# Tuning a minibinder against a DUF4864 protein

The surface this binder covers, on a DUF4864 domain-containing protein from Rhodobacterales, combines helices, a loop and several strands, with hydrophobic side chains lying among charged ones. The 75-residue minibinder lays two helices across it. Every structure and outcome here is computed, so treat them as plausible guesses rather than measurements.

Target sequence: MRTTLLAAAVALGLAGPAPAQGVDTQIRDVIGGQIEALRADDFAKAFTFASPQIQGLFGTAERFGDMVRQGYPMVWRPSDIRFGGLTERGGASYQSVLITDQAGEVHLLEYEMVMTSDGWEINGVRFLRPGAFGA

Starting binder, the first running best: DLQEALDELEEILYELHDIFMSIMKRAYREIKSDDEGGLSEEEKERLIEIIRKIMDIFWYIMRLLMELIRRLRRQ

A model of the two together, with the target as the first chain:
Amino acid sequence: MRTTLLAAAVALGLAGPAPAQGVDTQIRDVIGGQIEALRADDFAKAFTFASPQIQGLFGTAERFGDMVRQGYPMVWRPSDIRFGGLTERGGASYQSVLITDQAGEVHLLEYEMVMTSDGWEINGVRFLRPGAFGA
Amino acid sequence: DLQEALDELEEILYELHDIFMSIMKRAYREIKSDDEGGLSEEEKERLIEIIRKIMDIFWYIMRLLMELIRRLRRQ
Repeated sequence: MRTTLLAAAVALGLAGPAPAQGVDTQIRDVIGGQIEALRADDFAKAFTFASPQIQGLFGTAERFGDMVRQGYPMVWRPSDIRFGGLTERGGASYQSVLITDQAGEVHLLEYEMVMTSDGWEINGVRFLRPGAFGA
Repeated sequence: DLQEALDELEEILYELHDIFMSIMKRAYREIKSDDEGGLSEEEKERLIEIIRKIMDIFWYIMRLLMELIRRLRRQ
């Protein structure tokens, strides 16, 4: 008498319905997710948050990581991150982000965000300066 | 004075960085969308690699200039 049990467990990931997140929350989650990956020196993961245009321009996560360390060290090693306003122009969304670096200096950045089939992705980052008032 | 000039220089360098990145992104986009412009795929890949080399040089120079600004501020 032989009992043969073949158990093929196919684990189907069941994603239950989640509340719809607003565009603001989705964009903040994307930016925050990339910064967390950068804090961990996980440049492969950080690169996945970038748009296809940015991924194509840099070609590799290594080149992207080199750019972040050299051109955006405050994003690579932030001590504090605060989100500001979100605006739309020219078919893209722009999220202002206030980043404090490890030396305590504050930088105001603007993230250009684009919606892709994979969700919101980062298409660029530029430095903002305090505007000159009434000149 | 020296501190005011260094502040202005730093602002100019941030503007240069933004303009440079805008130009590199636009150049990449125009190369990739050149379906009828007569560039072969090999020529497109070569141009994109040139863009990447220019970006590497730019980042190196920016890092040196920002370090110089930091050193001069300590004087």

## Trial 1: Met24 and Lys25

Lysine in place of Met24, with arginine in place of Lys25, is expected to weaken binding severely. On the binder's first helix, Met24 grazes the target's Leu57, while Lys25 packs against Ile54, forms a salt bridge with Glu112 and hydrogen-bonds to Gln53 and Asn123. The variant has no reliable docked position, so the damage can't be traced to either mutation.

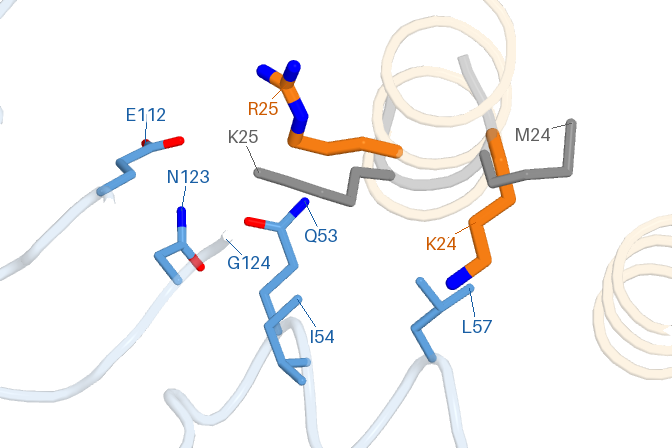
Lys24 and Arg25, overlaid on the earlier pose near target Gln53, Ile54, Leu57 and Glu112, with old side chains gray, new ones orange and target residues blue. Each close-up shows one of several predicted models, with close polar atoms joined by dashes; the text goes by what most predictions agree on, which may be fewer bonds.

## Trial 2: Glu11 and Lys53

With lysine in place of Glu11 and glutamate in place of Lys53, predicted binding outperforms the running best. Position 11 gives up a salt bridge to target Arg129, and binder position 53, on the second helix, makes no lasting contact either way. Binder Tyr14 picks up target Gly71 and Pro73, but the contacts don't really explain the gain. Both mutations carry forward.

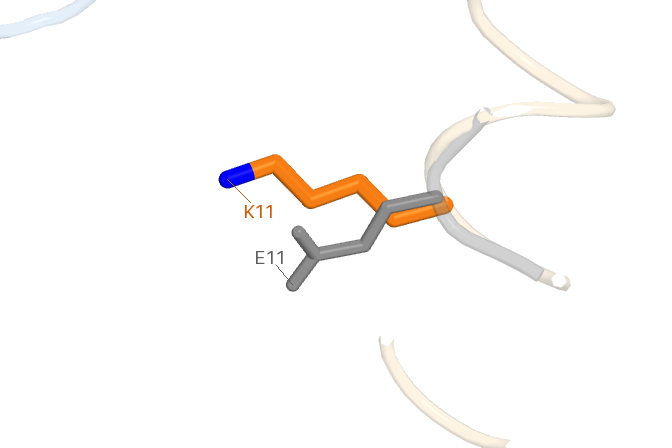
Lysine in place of Glu11, with the old binder overlaid on the new pose and no target residue near enough to draw.

## Trial 3: Tyr14

Relative to the running best, histidine in place of Tyr14 makes a much poorer predicted binder. The tyrosine, on the first helix, rests against target Gly71, Pro73 and Phe127; histidine keeps only Phe127. The smaller, more polar ring probably suits this nonpolar patch badly.

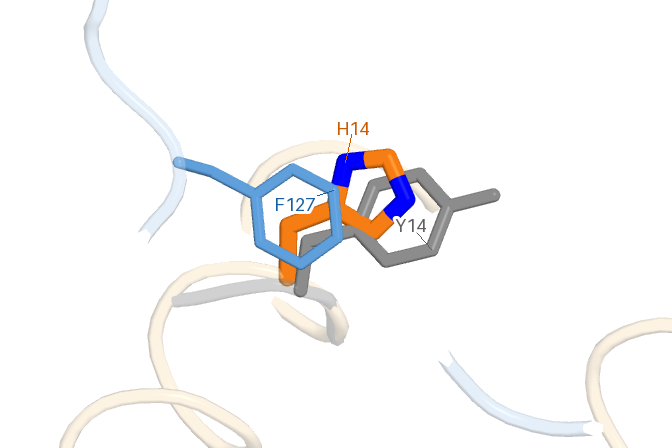
Histidine in place of Tyr14 beside target Phe127, with the old binder overlaid on the new pose.

## Trial 4: Asp18 and Met62

Next come lysine in place of Asp18 and isoleucine in place of Met62, and the computed result is a large loss. Asp18, on the first helix, hydrogen-bonds to target Tyr72 and the Phe127 backbone. Lysine loses both bonds and puts a positive charge beside Arg126. That looks unfavorable, but position 62 also loses its contact with target Gln70, so either mutation could contribute.

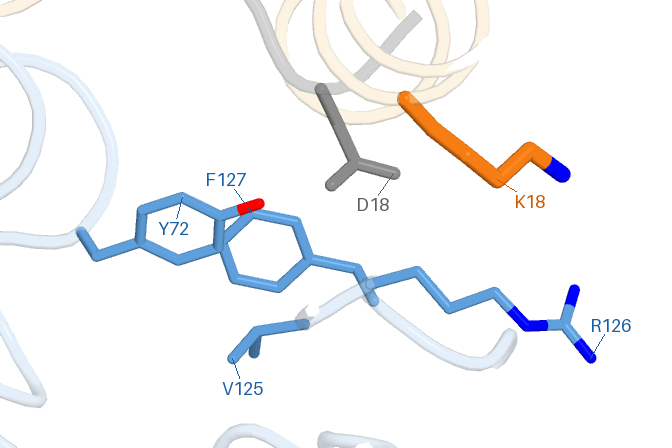
Lysine in place of Asp18, near target Tyr72, Arg126 and Phe127.

## Trial 5: Asp18

With asparagine in place of Asp18, predicted affinity moves upward. Asparagine drops the bond to target Tyr72 but keeps the Phe127 backbone bond and the packing against Arg126 and Phe127. My inference is that a neutral amide preserves the fit while costing less to shield from water than a charged group. This becomes the running best.

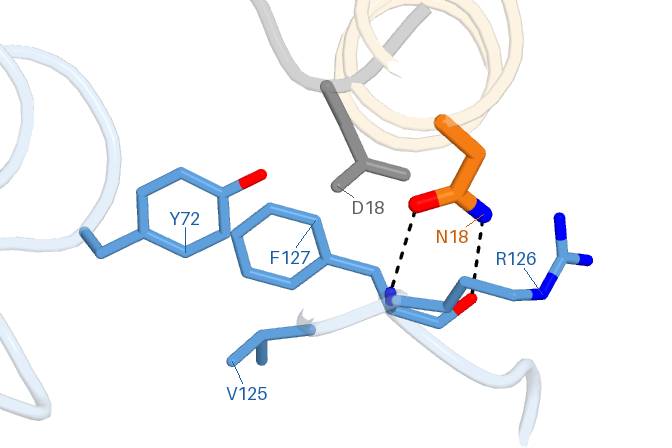
Asparagine in place of Asp18, near target Tyr72, Arg126 and Phe127.

## Trial 6: Arg52 and Arg63

When it comes to lysine in place of Arg52 and tyrosine in place of the binder's Arg63, modelled binding gets worse. Arg52, on the second helix, hydrogen-bonds to the backbone of target Gly56 and Leu57 and lies against Phe58 and the target's own Arg63. Lysine keeps only that last contact. Tyr63 still touches target Gln70, so position 52 is the likelier cause.

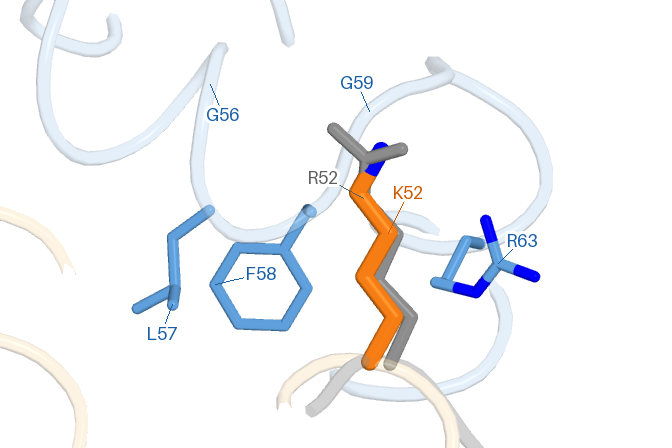
Lysine in place of Arg52, near target Gly56, Leu57, Phe58 and Arg63.

## Trial 7: Tyr14 and Lys25

Alanine in place of Tyr14, with glutamate in place of Lys25, is expected to weaken binding. Tyr14 now sits against target Met74, His107 and Phe127, and alanine reaches only Phe127. Glu25 keeps Ile54 but loses the hydrogen bonds and the salt bridge to Glu112, whose charge it now shares. Either mutation could account for the drop.

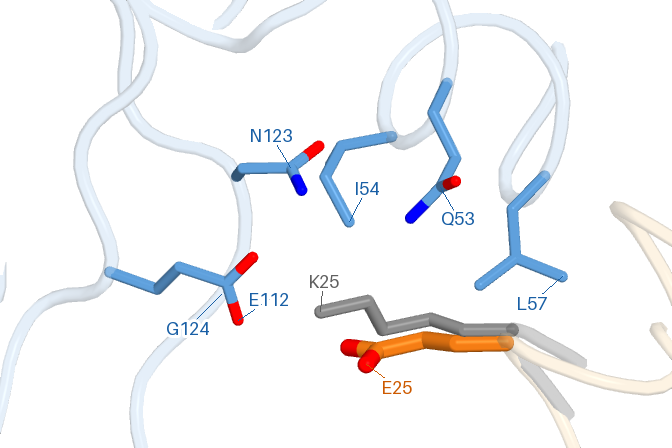
Glutamate in place of Lys25, near target Gln53, Ile54, Glu112 and Asn123.

## Trial 8: Lys11 and Arg52

With leucine in place of Lys11 and glutamate in place of Arg52, predicted binding falls far short of the running best. Leu11 packs against target Arg129, which lysine only brushed. Glutamate might seem a natural partner for target Arg63, and it does touch it, but the Gly56 and Leu57 backbone bonds and the Phe58 contact disappear. Those probably matter more than matching charges.

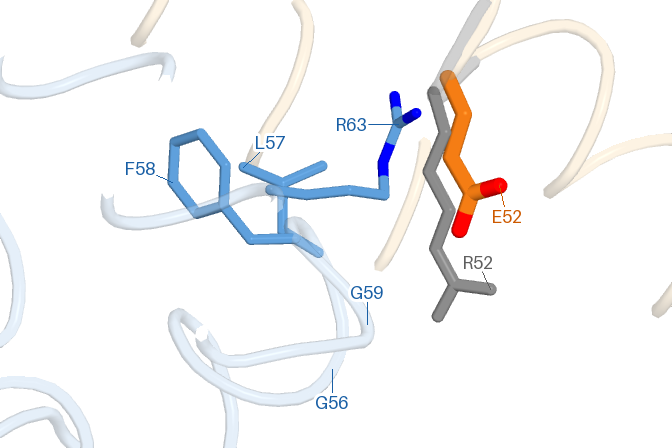
Glutamate in place of Arg52, near target Gly56, Leu57, Phe58 and Arg63.

## Trial 9: Ile12 and Arg63

Asparagine in place of Ile12, with phenylalanine in place of the binder's Arg63, makes a roughly equivalent predicted binder. Position 12 stays off the target, and phenylalanine leans on target Gln70 as arginine did. This tolerance for a ring adds to the suspicion that Lys52 caused the loss in trial 6. Neither mutation is kept.

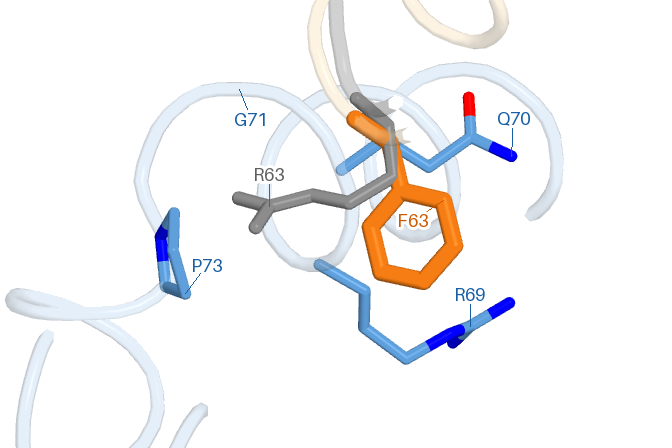
Phenylalanine in place of binder Arg63, near target Arg69, Gln70, Gly71 and Pro73.

## Trial 10: Glu8

For glutamine in place of Glu8, the computed result is parity with the running best. Neither side chain, early in the first helix, makes lasting contact with the target, so removing the charge presumably changes little. Glu8 stays.

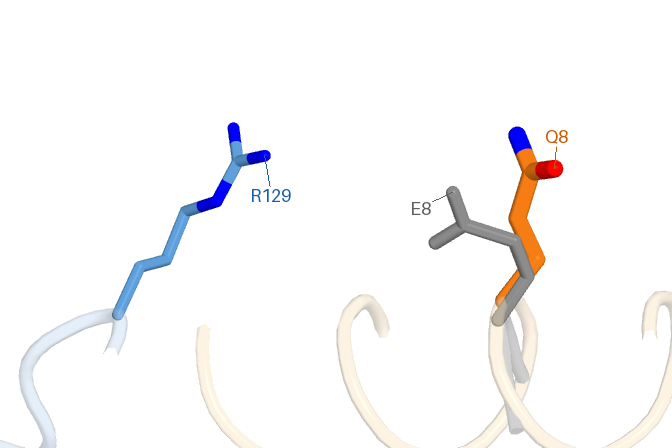
Glutamine in place of Glu8, with target Arg129.

## Trial 11: Tyr14 and Met24

With phenylalanine in place of Tyr14 and glutamate in place of Met24, predicted affinity moves downward. Phe14 keeps target Met74, His107 and Phe127, and Glu24 still touches Leu57, so the direct contacts don't explain it. A charge against leucine is a plausible cost, though the missing tyrosine hydroxyl could matter too.

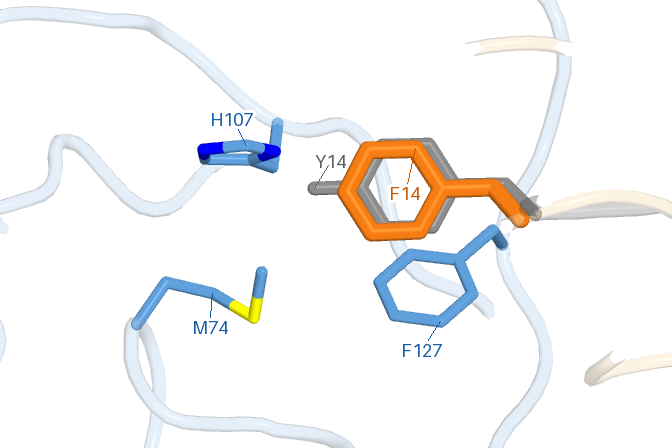
Phenylalanine in place of Tyr14, near target Met74, His107 and Phe127.

## Trial 12: Glu8 and Arg52

As for alanine in place of both Glu8 and Arg52, modelled binding gets much worse. Position 8 remains out of contact. Ala52 only skims target Arg63 and reaches neither Phe58 nor the Gly56 and Leu57 backbone. Since position 8 tolerated glutamine, the shortened side chain at 52 is the probable cause.

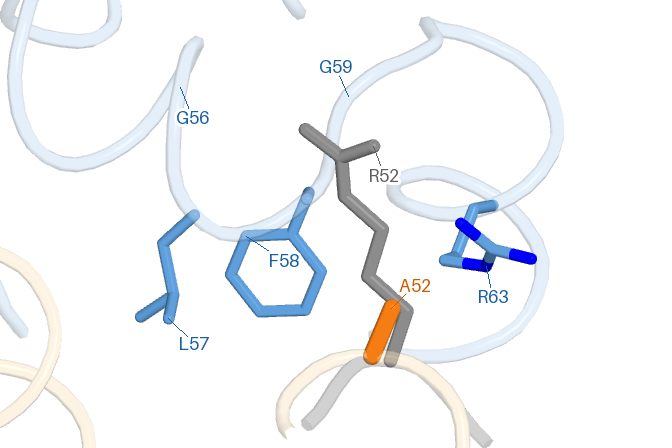
Alanine in place of Arg52, near target Gly56, Leu57, Phe58 and Arg63.

## Trial 13: Lys11 and Arg29

Glutamate in place of Lys11, with asparagine in place of Arg29, is expected to improve binding. Glu11 restores the starting residue without recovering its salt bridge to target Arg129. On the first helix, Arg29 simply rests on target Gln53, whereas Asn29 hydrogen-bonds to it. Pairing two amides may help, but the mutations aren't tested separately. Both carry forward.

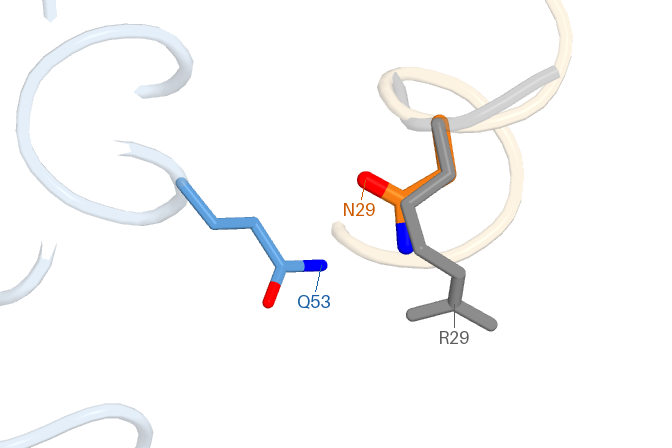
Asparagine in place of Arg29, beside target Gln53.

## Trial 14: Glu10 and His17

With glutamine in place of Glu10 and threonine in place of His17, predicted binding parallels the running best. Gln10 replaces a like-charge encounter with target Glu105 by a hydrogen bond. Thr17 keeps Phe127 but loses histidine's contacts with Gly71 and Tyr72. These first-helix mutations may offset each other, or both may matter little. Neither is kept.

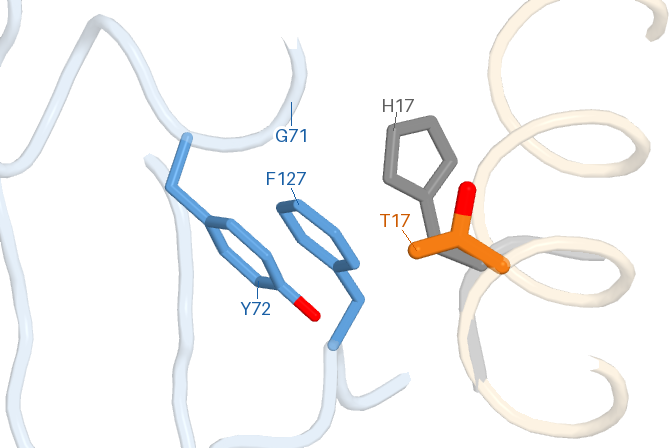
Threonine in place of His17, near target Gly71, Tyr72 and Phe127.

## Trial 15: Trp59

Relative to the running best, phenylalanine in place of Trp59 makes an about equal predicted binder. On the second helix, tryptophan covers target Met67, Gln70, Gly71 and Tyr72. Phenylalanine keeps all but Gln70, and binder Met55 now touches Met67. A smaller aromatic ring seems sufficient, but Trp59 stays.

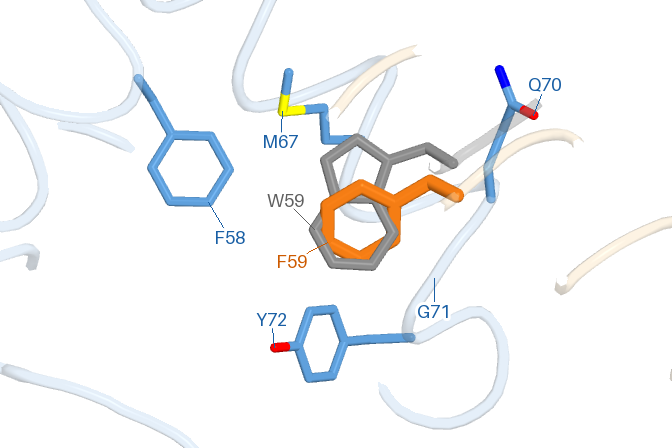
Phenylalanine in place of Trp59, near target Met67, Gln70, Gly71 and Tyr72.

## Trial 16: Glu10 and Trp59

Combining glutamine in place of Glu10 with phenylalanine in place of Trp59 gives computed parity. Gln10 again hydrogen-bonds to target Glu105, and Phe59 again loses Gln70. As Phe59 alone changes little, relieving the like charges near Glu105 apparently buys little. The running best stands.

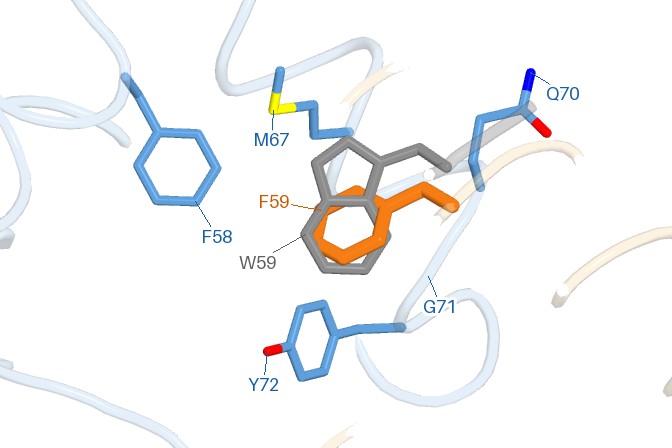
Phenylalanine in place of Trp59, beside target Phe58, Met67, Gly71 and Tyr72.

## Trial 17: Asn29 and Asp56

With serine in place of Asn29 and alanine in place of Asp56, predicted affinity drops. Serine preserves the hydrogen bond to target Gln53, but Ala56, on the second helix, loses aspartate's packing and salt bridge with target Arg63. That lost pairing is the more likely cause, though it isn't isolated.

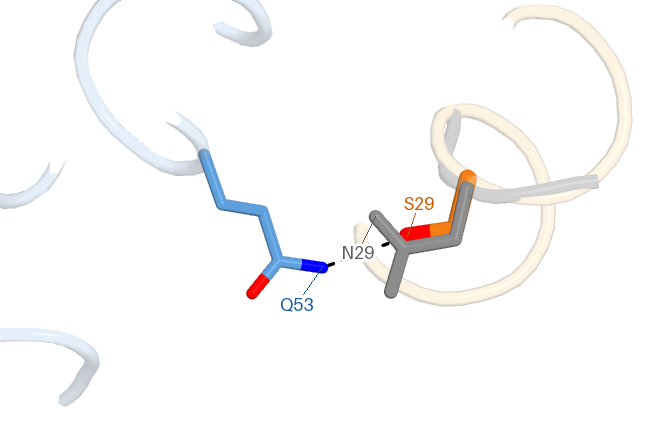
Serine in place of Asn29, beside target Gln53.

## Trial 18: Lys25 and Trp59

When it comes to leucine in place of Lys25 and phenylalanine in place of Trp59, modelled binding stays about where it was. Leu25 gives up target Ile54, Glu112 and Asn123 and rests on Gln53, while Phe59 keeps Met67 and Gly71. Lysine's salt bridge therefore looks dispensable, however convincing it appears. Neither mutation is kept.

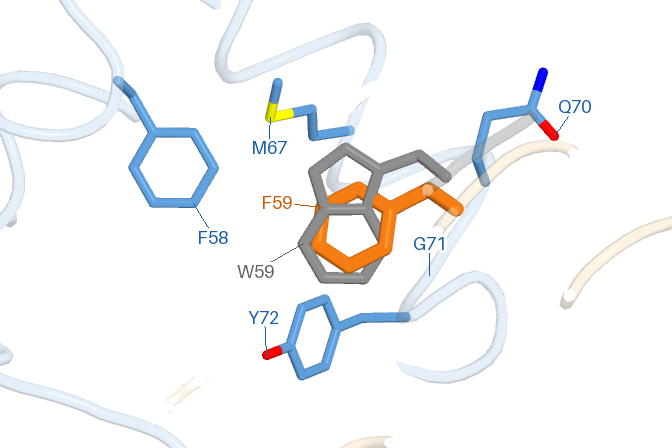
Phenylalanine in place of Trp59, with target Met67, Gln70, Gly71 and Tyr72.

## Trial 19: Arg52

Methionine in place of Arg52 is expected to weaken binding sharply. Methionine still packs against target Phe58 and Arg63, and it removes the like-charge pairing, but it cannot donate hydrogen bonds to the Gly56 and Leu57 backbone. This lone mutation points to arginine's guanidinium group, whose bonds are also missing with lysine, glutamate and alanine.

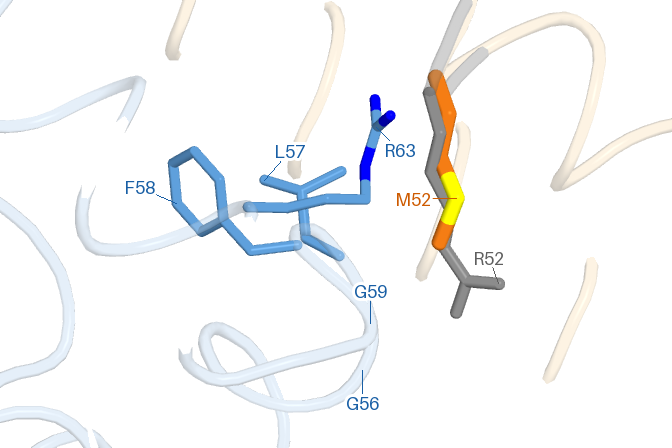
Methionine in place of Arg52, near target Gly56, Leu57, Phe58 and Arg63.

## What this target wants

The best design comes from trial 13 and is predicted to bind far better than the start, with a confidently modelled interface. It differs by Asn18, Asn29 and Glu53.

Final binder: DLQEALDELEEILYELHNIFMSIMKRAYNEIKSDDEGGLSEEEKERLIEIIREIMDIFWYIMRLLMELIRRLRRQ

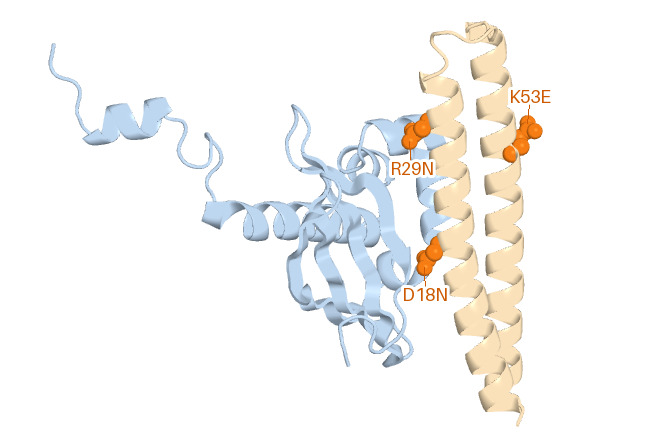
The final complex, with the target pale blue, the binder pale orange and the side chains that differ from the start as orange spheres.

On the second helix, the predictions favor Arg52 above all, bonded to the backbone of target Gly56 and Leu57 despite the positive charge nearby. They also favor an aromatic residue at 59 over target Met67 and Gly71, and probably an acid at 56 facing target Arg63.

On the first helix, they favor tyrosine at 14 against target Met74, His107 and Phe127, and neutral asparagine at 18 against the Phe127 backbone. A small hydrogen-bonding residue at 29 seems to suit target Gln53. Binder Met21, Met24, Tyr28 and Met55 cover target Leu57 and Phe58, though only Met24 is varied. Binder positions 8, 10, 12, 17 and 63 tolerate some change, and 25 accepts leucine.

The clearest things to avoid are replacing Arg52 and putting histidine at 14. On evidence from paired mutations only, the predictions also disfavor lysine at 18, a charge at 24, and glutamate or arginine at 25.